Designing a minibinder against a helix-turn-helix domain protein

The target is a helix-turn-helix domain protein from Planctomycetia, and the sequence used here may be just one domain of it. Its binding site is a mostly helical surface that combines a nonpolar patch, a short loop with exposed backbone, and a cluster of charged side chains.

Target sequence: MADLLLRDIDPDELRAGIVADVLAALRPVLFGLSEPRLVGGDRMAELAGVSRPTIDRAVRDGLIPSVLIGRRRLFDPQRVIDSLSSAGESRA

Starting binder, with 63 residues and two helices: HSRRTQILLGLTRYAIRKLKEDLREVNREIREEGGPSKATERRRKRIKRDLRMIKGDEKRLEQ

Folding the sequences together gives this model.
């Protein structure tokens, strides 16, 4: 059985736990700052070949991954592209 | 052509649909309030601008 701490948490604490898990998974990538892999929304839209509002809607509706670092929303272009490619193949 | 392009077209068309829903909602709010407030009119202008941009994305992806 899992520890009681995680299983008894209300929905708000569960969301905070998910955010913390995402940040922890990204810490090793961020500490590897030998290359800037995270980009802002404008650059992400440019790389994807769409306008910024298309990216913003996709983020709002949970269709592409993003992370909050401080108060900025950032994207890993490779993870965004992988997410979009997987969506097109996963239900073939 | 490519699968990436087809997925981006789907995303773009989805976004157009949702923004049209947002526009209908804002227009309803304006009617119920007896006219646009400054904030509601600004939001309507932003939605229309975003729709124009996303429709441009759709046209380029369809080529």

All the structures and binding outcomes described here come from prediction, and none has been measured.

In the starting model, the binder's first helix lays Ile7 and Leu11 on the nonpolar patch, while its Ala15, Lys18 and Asp22 gather around target Arg57. The second helix covers target Pro53 and the loop before it. Each candidate is made from, and compared with, the incumbent, meaning the best design so far.

1. What happens when binder leucine 11 is changed to phenylalanine and aspartate 50 to tyrosine? Result: The candidate badly underperforms in silico. In the incumbent, Leu11 in the first helix rests against target Thr54 and Ala58, and Asp50 in the second meets target Pro53. The candidate cannot be placed reliably on the target. Either aromatic ring may be too bulky, but their effects cannot be separated.

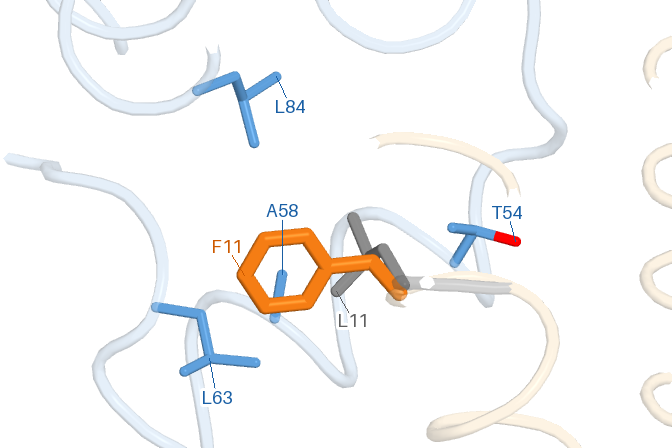
Leucine 11 to phenylalanine, overlaid on the incumbent's pose, with the old side chain gray, the new one orange, and target Thr54, Ala58, Leu63 and Leu84 blue. Only one of the repeated predictions is pictured each time, with dashes for its possible hydrogen bonds; the text goes by what most predictions agree on, which may be fewer bonds.

2. How does binder leucine 11 to methionine fare alone? Result: Predicted affinity is lower, and no dependable binding arrangement emerges. Methionine is nonpolar too, but longer and more flexible, so leucine's branched shape may be what suits the surface at target Thr54 and Ala58.

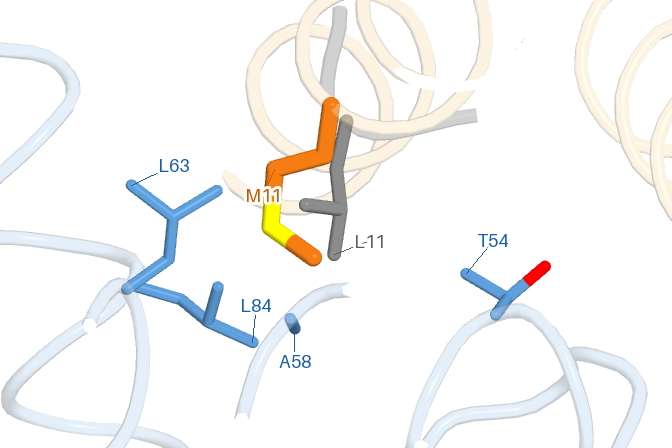
Leucine 11 to methionine, beside target Thr54, Ala58, Leu63 and Leu84.

3. What is the effect of binder aspartate 50 to glycine? Result: The mutation is predicted to be very damaging. It removes the side chain that touches target Pro53, and the binder's placement becomes uncertain. Glycine also tends to loosen helices, which could add to the cost.

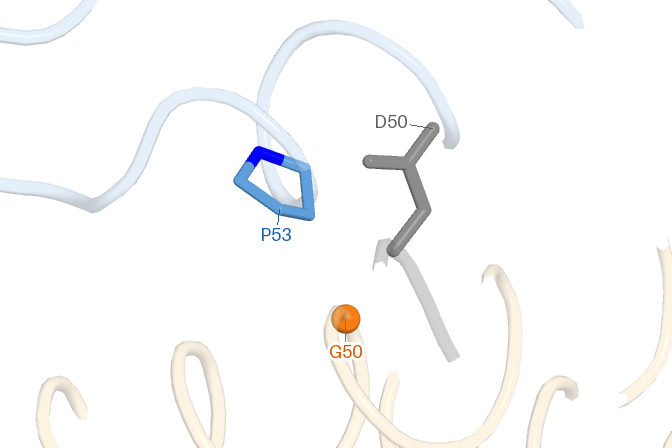
Aspartate 50 to glycine, beside target Pro53.

4. What follows from binder tyrosine 14 to phenylalanine with methionine 53 to glutamine? Result: The candidate is predicted to bind far worse, and yields no trustworthy complex. Tyr14 lies against target Asp61 and Leu63 and hydrogen-bonds to Asp61, which a phenylalanine side chain cannot do. Met53 covers target Ser51 and Pro53, where glutamine would be more polar. Either change could be responsible.

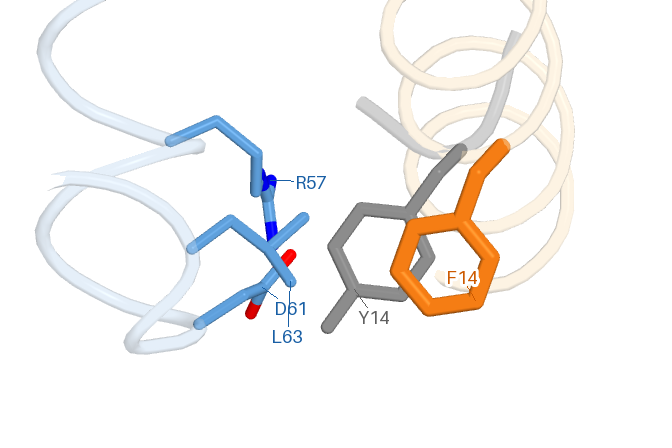
Tyrosine 14 to phenylalanine, with target Arg57, Asp61 and Leu63.

5. How does binder tyrosine 14 to asparagine fare alongside leucine 19 to tyrosine? Result: Predicted affinity is much higher, and this candidate becomes the incumbent. Asn14 keeps the hydrogen bond to target Asp61 but gives up the ring's packing. Further along the first helix, Tyr19 lies against target Arg57, which Leu19 only grazed. Binder Leu11 also gains contact with target Leu63 and loses it with Thr54. Aromatic rings often pair well with arginine, a plausible source of the gain, though neither mutation is tested alone.

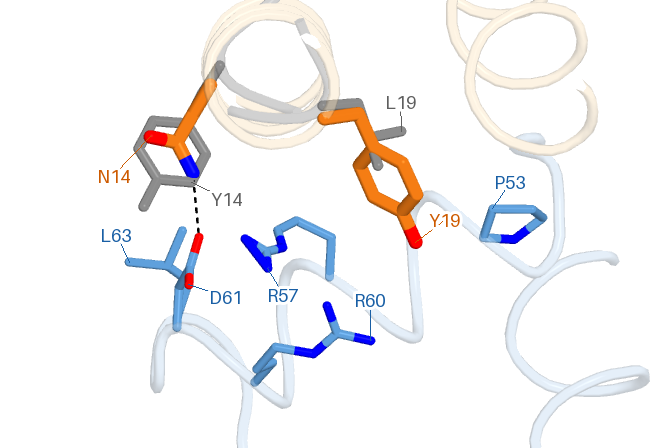
Tyrosine 14 to asparagine and leucine 19 to tyrosine, with target Pro53, Arg57, Arg60, Asp61 and Leu63.

6. What does binder alanine 15 to tryptophan do? Result: It underperforms in silico by a wide margin. Ala15 sits against target Arg57, and the tryptophan version finds no convincing placement. A space that suits a methyl group probably cannot hold a double ring.

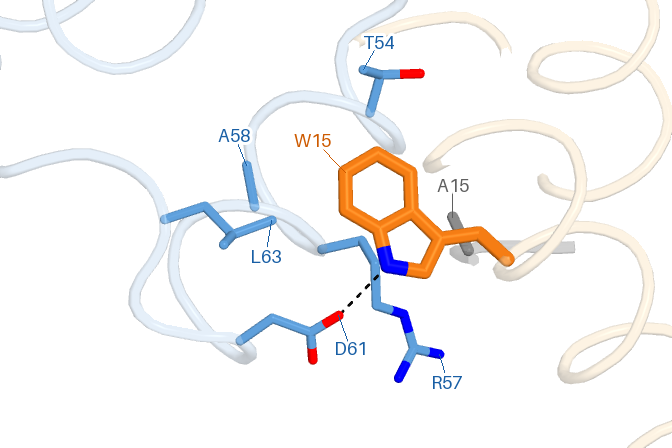
Alanine 15 to tryptophan, with target Thr54, Arg57, Ala58, Asp61 and Leu63.

7. How does binder leucine 8 to tyrosine compare? Result: It outperforms the incumbent in silico and is carried forward. Leu8, in the first helix, scarcely reaches target Ala48, Val50 and Leu84, whereas Tyr8 settles against Ala48, Ile81 and Leu84. Binder Arg4 and Ile7 also gain contact with target Ile81. The larger ring appears to cover nonpolar surface that leucine leaves open.

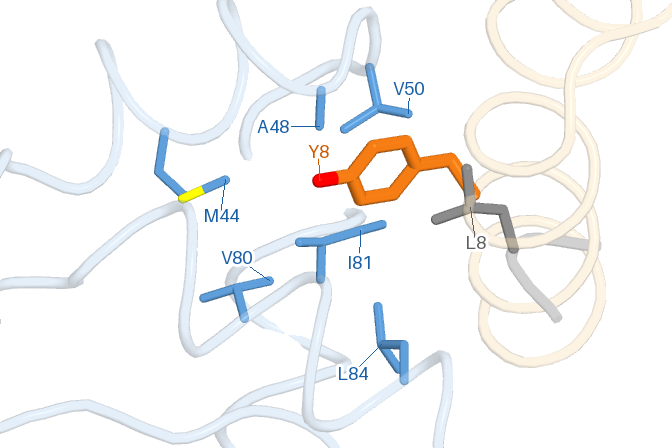
Leucine 8 to tyrosine, with target Met44, Ala48, Val50, Val80, Ile81 and Leu84.

8. What comes of binder tyrosine 8 to lysine together with alanine 15 to arginine? Result: Predicted affinity is far lower. The binder sits differently, with Lys8 merely brushing target Thr54 and the ring's nonpolar contacts gone. Arg15 meets target Asp61 and Leu63 instead of Arg57, forming a salt bridge with Asp61. That new charge pair apparently cannot offset the losses, although the blame cannot be assigned to one mutation.

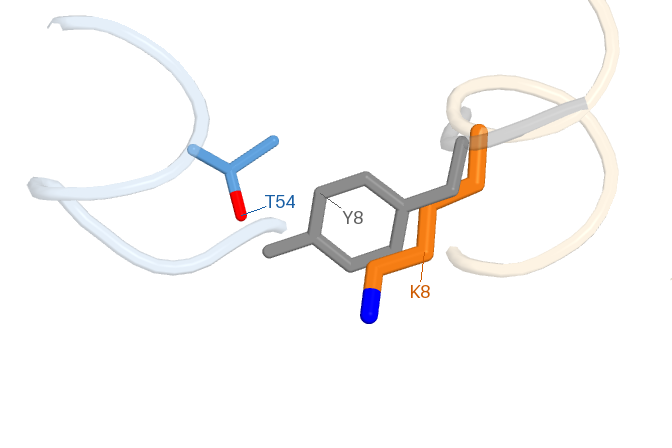
Tyrosine 8 to lysine near target Thr54, with the old binder overlaid on the new pose.

9. What about binder aspartate 50 to asparagine with leucine 61 to serine? Result: The pair is predicted to be highly damaging, and no reliable complex is modelled. Asparagine removes the charge from the side chain beside target Pro53. Serine replaces a second-helix leucine that lightly skims target Ala48, Gly49 and Val50. This candidate alone cannot show which matters more.

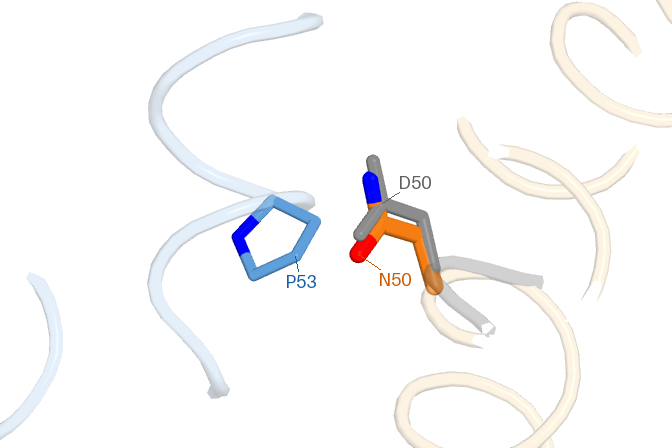
Aspartate 50 to asparagine near target Pro53, overlaid on the incumbent's pose.

10. How do binder threonine 12 to isoleucine and isoleucine 54 to phenylalanine perform together? Result: The candidate is predicted to bind much worse. Ile12 firms up a marginal contact with target Val50, and Phe54 lies on target Thr54 and Arg57 instead of Pro53. Target Arg57 loses its contact with binder Ala15 and its salt bridge with binder Asp22, pairing instead with binder Asp50, which leaves the proline. This rearrangement may cost more than the added packing returns, but neither mutation is isolated.

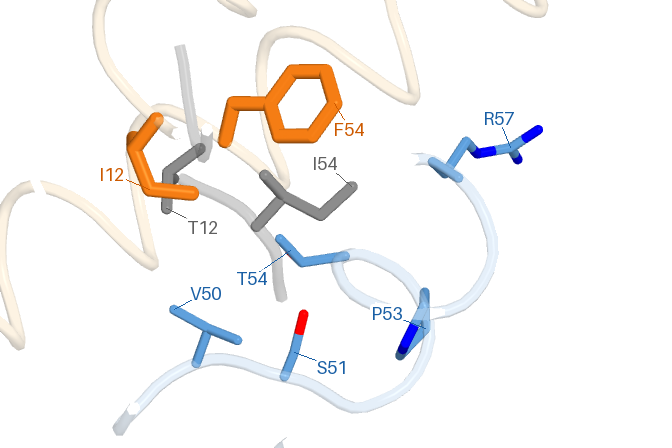
Isoleucine 54 to phenylalanine and threonine 12 to isoleucine, with target Val50, Ser51, Pro53, Thr54 and Arg57.

11. What is the effect of binder lysine 18 to isoleucine? Result: Predicted affinity is sharply lower. Lys18 runs alongside target Arg57, and with isoleucine the binder has no well-defined position. A long, flexible side chain with a polar tip may suit this charged region better than a short, branched one.

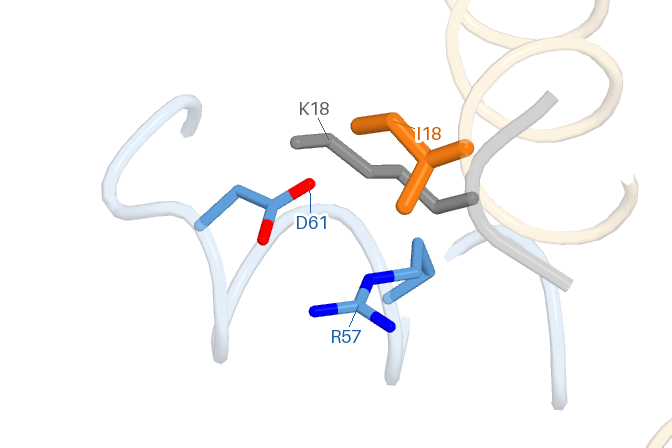
Lysine 18 to isoleucine, beside target Arg57 and Asp61.

12. How does binder aspartate 57 to glutamate fare? Result: It severely underperforms in silico, with no credible placement. In the second helix, Asp57 nestles against target Val50 and Ser51, hydrogen-bonding to the backbone and side chain of Ser51 and to target Thr54. Glutamate keeps the charge but adds a carbon, suggesting that these bonds need a precise reach.

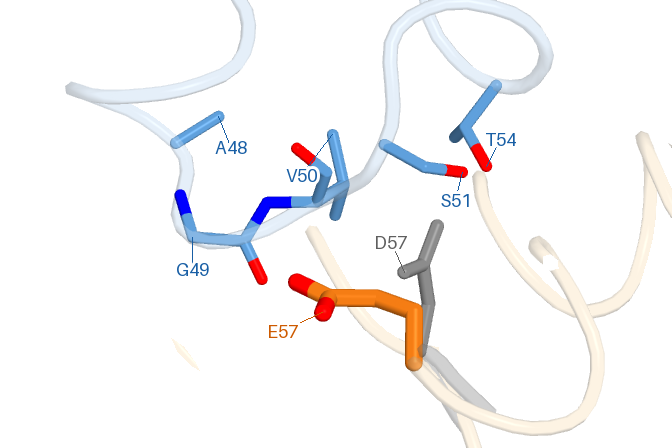
Aspartate 57 to glutamate, overlaid on the incumbent's pose, with target Ala48, Gly49, Val50, Ser51 and Thr54.

13. What does binder aspartate 50 to glycine do now that Tyr8, Asn14 and Tyr19 are present? Result: It is again predicted to be very damaging. This time a complex is modelled, but the binder shifts and Gly50 hardly reaches target Pro53. Lost packing and a more flexible helix both remain plausible causes.

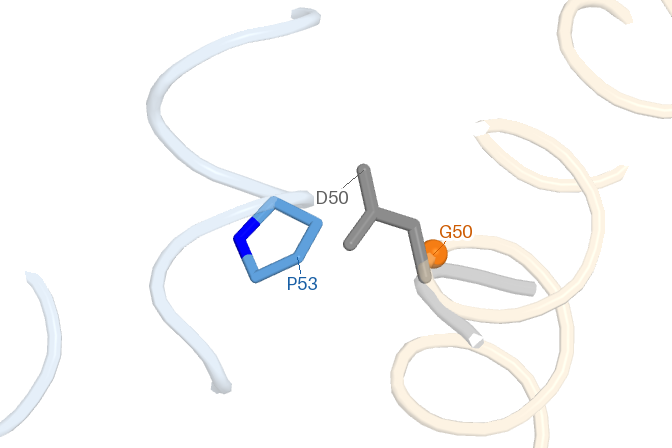
Aspartate 50 to glycine, with target Pro53.

14. What happens with binder tyrosine 8 to serine? Result: The candidate is predicted to bind far worse. Ser8 hydrogen-bonds to the backbone of target Ala48, but the ring's packing disappears. Binder Arg4 and Ile7 lose target Ile81, and binder Leu11 loses target Leu63. New contacts from binder Ala15 to target Thr54 and from binder Arg60 to the backbone of target Gly49 do not compensate. Nonpolar coverage seems to matter more here than extra hydrogen bonds.

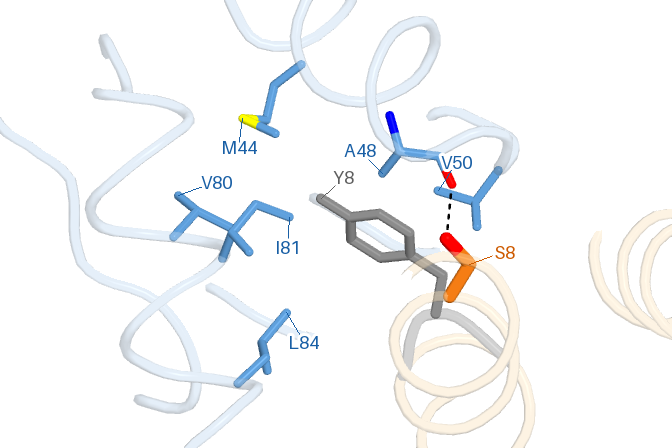
Tyrosine 8 to serine, with target Met44, Ala48, Val50, Val80, Ile81 and Leu84.

15. How does binder arginine 3 to tyrosine fare with leucine 11 to tyrosine? Result: Predicted affinity is much lower, and the binding arrangement is unresolved. In the incumbent, Arg3 only grazes target Ser85, while Leu11 is tucked among target Thr54, Ala58, Leu63 and Leu84. Crowding at binder position 11 is the likelier cause and fits the earlier replacements there, but the pair does not prove it.

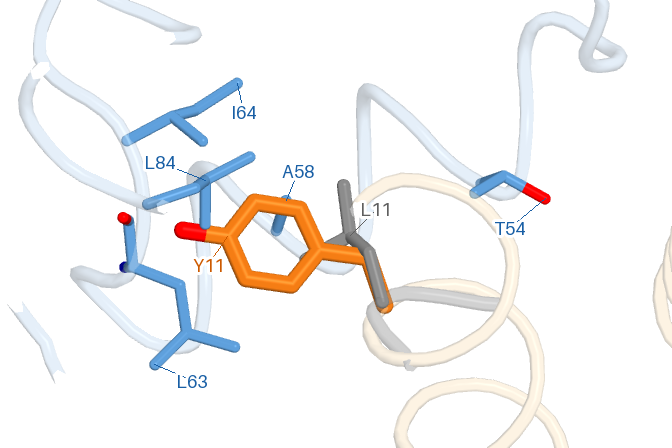
Leucine 11 to tyrosine, overlaid on the incumbent's pose, with target Thr54, Ala58, Leu63, Ile64 and Leu84.

16. What follows from binder lysine 18 to tyrosine with aspartate 57 to methionine? Result: The candidate greatly underperforms in silico and cannot be positioned with confidence. Methionine cannot reproduce aspartate's hydrogen bonds to target Ser51 and Thr54, and tyrosine puts a rigid ring where lysine lies along target Arg57. Either or both may contribute.

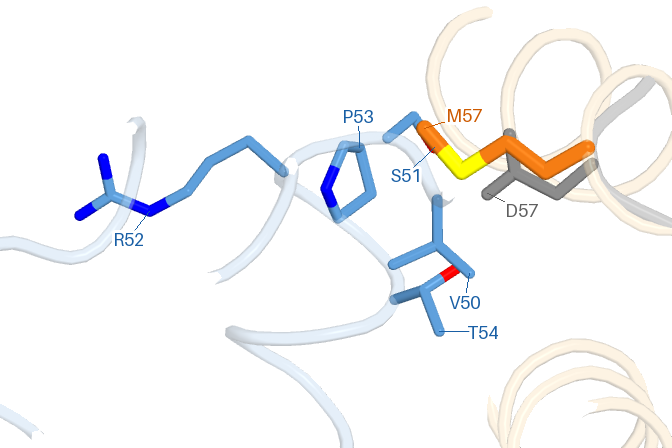
Aspartate 57 to methionine, overlaid on the incumbent's pose, with target Val50, Ser51, Arg52, Pro53 and Thr54.

17. What does binder isoleucine 54 to threonine do? Result: The mutation is predicted to be advantageous and joins the incumbent. The new threonine keeps the contact with target Pro53 and adds one with target Thr54. Binder Tyr19 now also rests on that proline and hydrogen-bonds to its backbone. A smaller side chain may let both helices settle more closely around it.

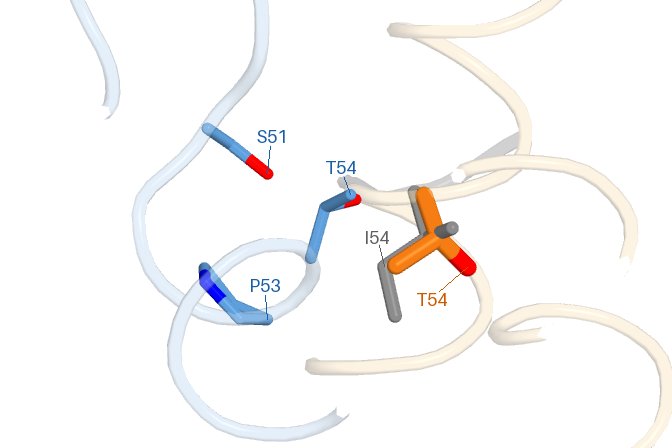
Binder isoleucine 54 to threonine, with target Ser51, Pro53 and Thr54.

18. How does binder leucine 61 to serine fare alone? Result: The candidate is predicted to bind much worse, with no dependable placement. Leu61 makes only glancing contact with target Ala48, Gly49 and Val50, so the contacts do not explain a loss this large. This mutation could also account for candidate 9, leaving the effect of asparagine at binder position 50 unknown.

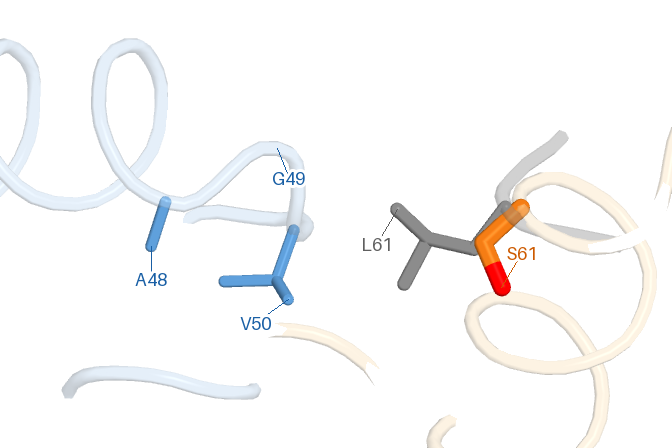
Leucine 61 to serine, with target Ala48, Gly49 and Val50.

19. What is the effect of binder aspartate 50 to glutamate? Result: Predicted affinity is far lower, and the modelled complex is unreliable. Negative charge alone is evidently not enough beside target Pro53. Taken with the glycine results, this suggests a need for a side chain of about aspartate's size.

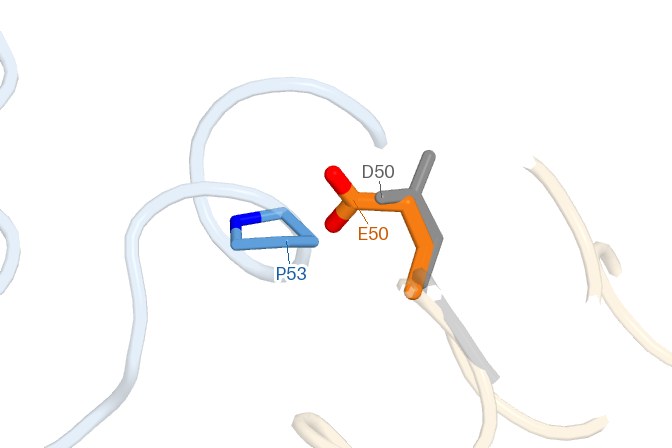
Aspartate 50 to glutamate near target Pro53, overlaid on the incumbent's pose.

The best design overall is candidate 17, which carries leucine 8 to tyrosine, tyrosine 14 to asparagine, leucine 19 to tyrosine and isoleucine 54 to threonine. It is predicted to bind far better than the starting design, and its interface is modelled with confidence.

Final binder: HSRRTQIYLGLTRNAIRKYKEDLREVNREIREEGGPSKATERRRKRIKRDLRMTKGDEKRLEQ

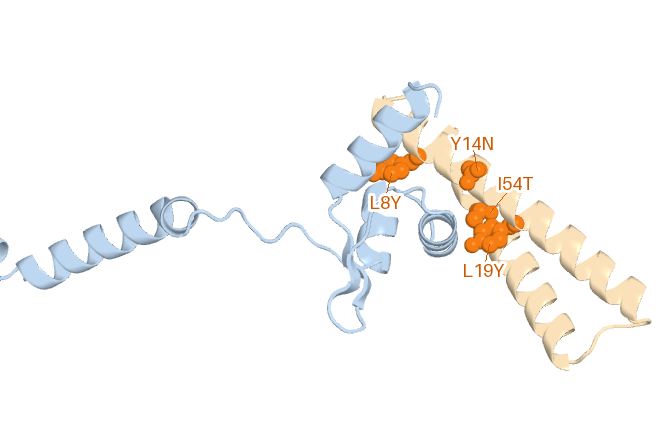
The whole final complex, with the target pale blue, the binder pale orange, and side chains that differ from the start as orange spheres.

On the binder's first helix, the predictions favor broad coverage of the target's nonpolar patch. Binder Ile7 and an aromatic Tyr8 cover target Ile81 and Leu84, helped by binder Arg4, while leucine at position 11 fits among target Thr54, Ala58, Leu63 and Leu84. Around target Arg57, they favor a small Ala15, a flexible Lys18 and a Tyr19 ring, whose benefit is seen only together with Asn14. Binder Asp22, never varied, forms salt bridges with target Arg57 and Arg60.

On the second helix, the predictions favor a close fit, with binder Asp50, Met53 and a compact Thr54 around target Pro53. A short, acidic Asp57 supplies hydrogen bonds to target Ser51 and Thr54, and binder Leu61 is best kept despite its light contact.

Across the binder, the predictions argue against shrinking position 8, replacing the leucine at 11, adding bulk at 15, putting isoleucine at 18 or glycine at 50, and lengthening the aspartate at either 50 or 57. At this site, matching a side chain's charge or nonpolar character appears insufficient unless its length and shape also fit.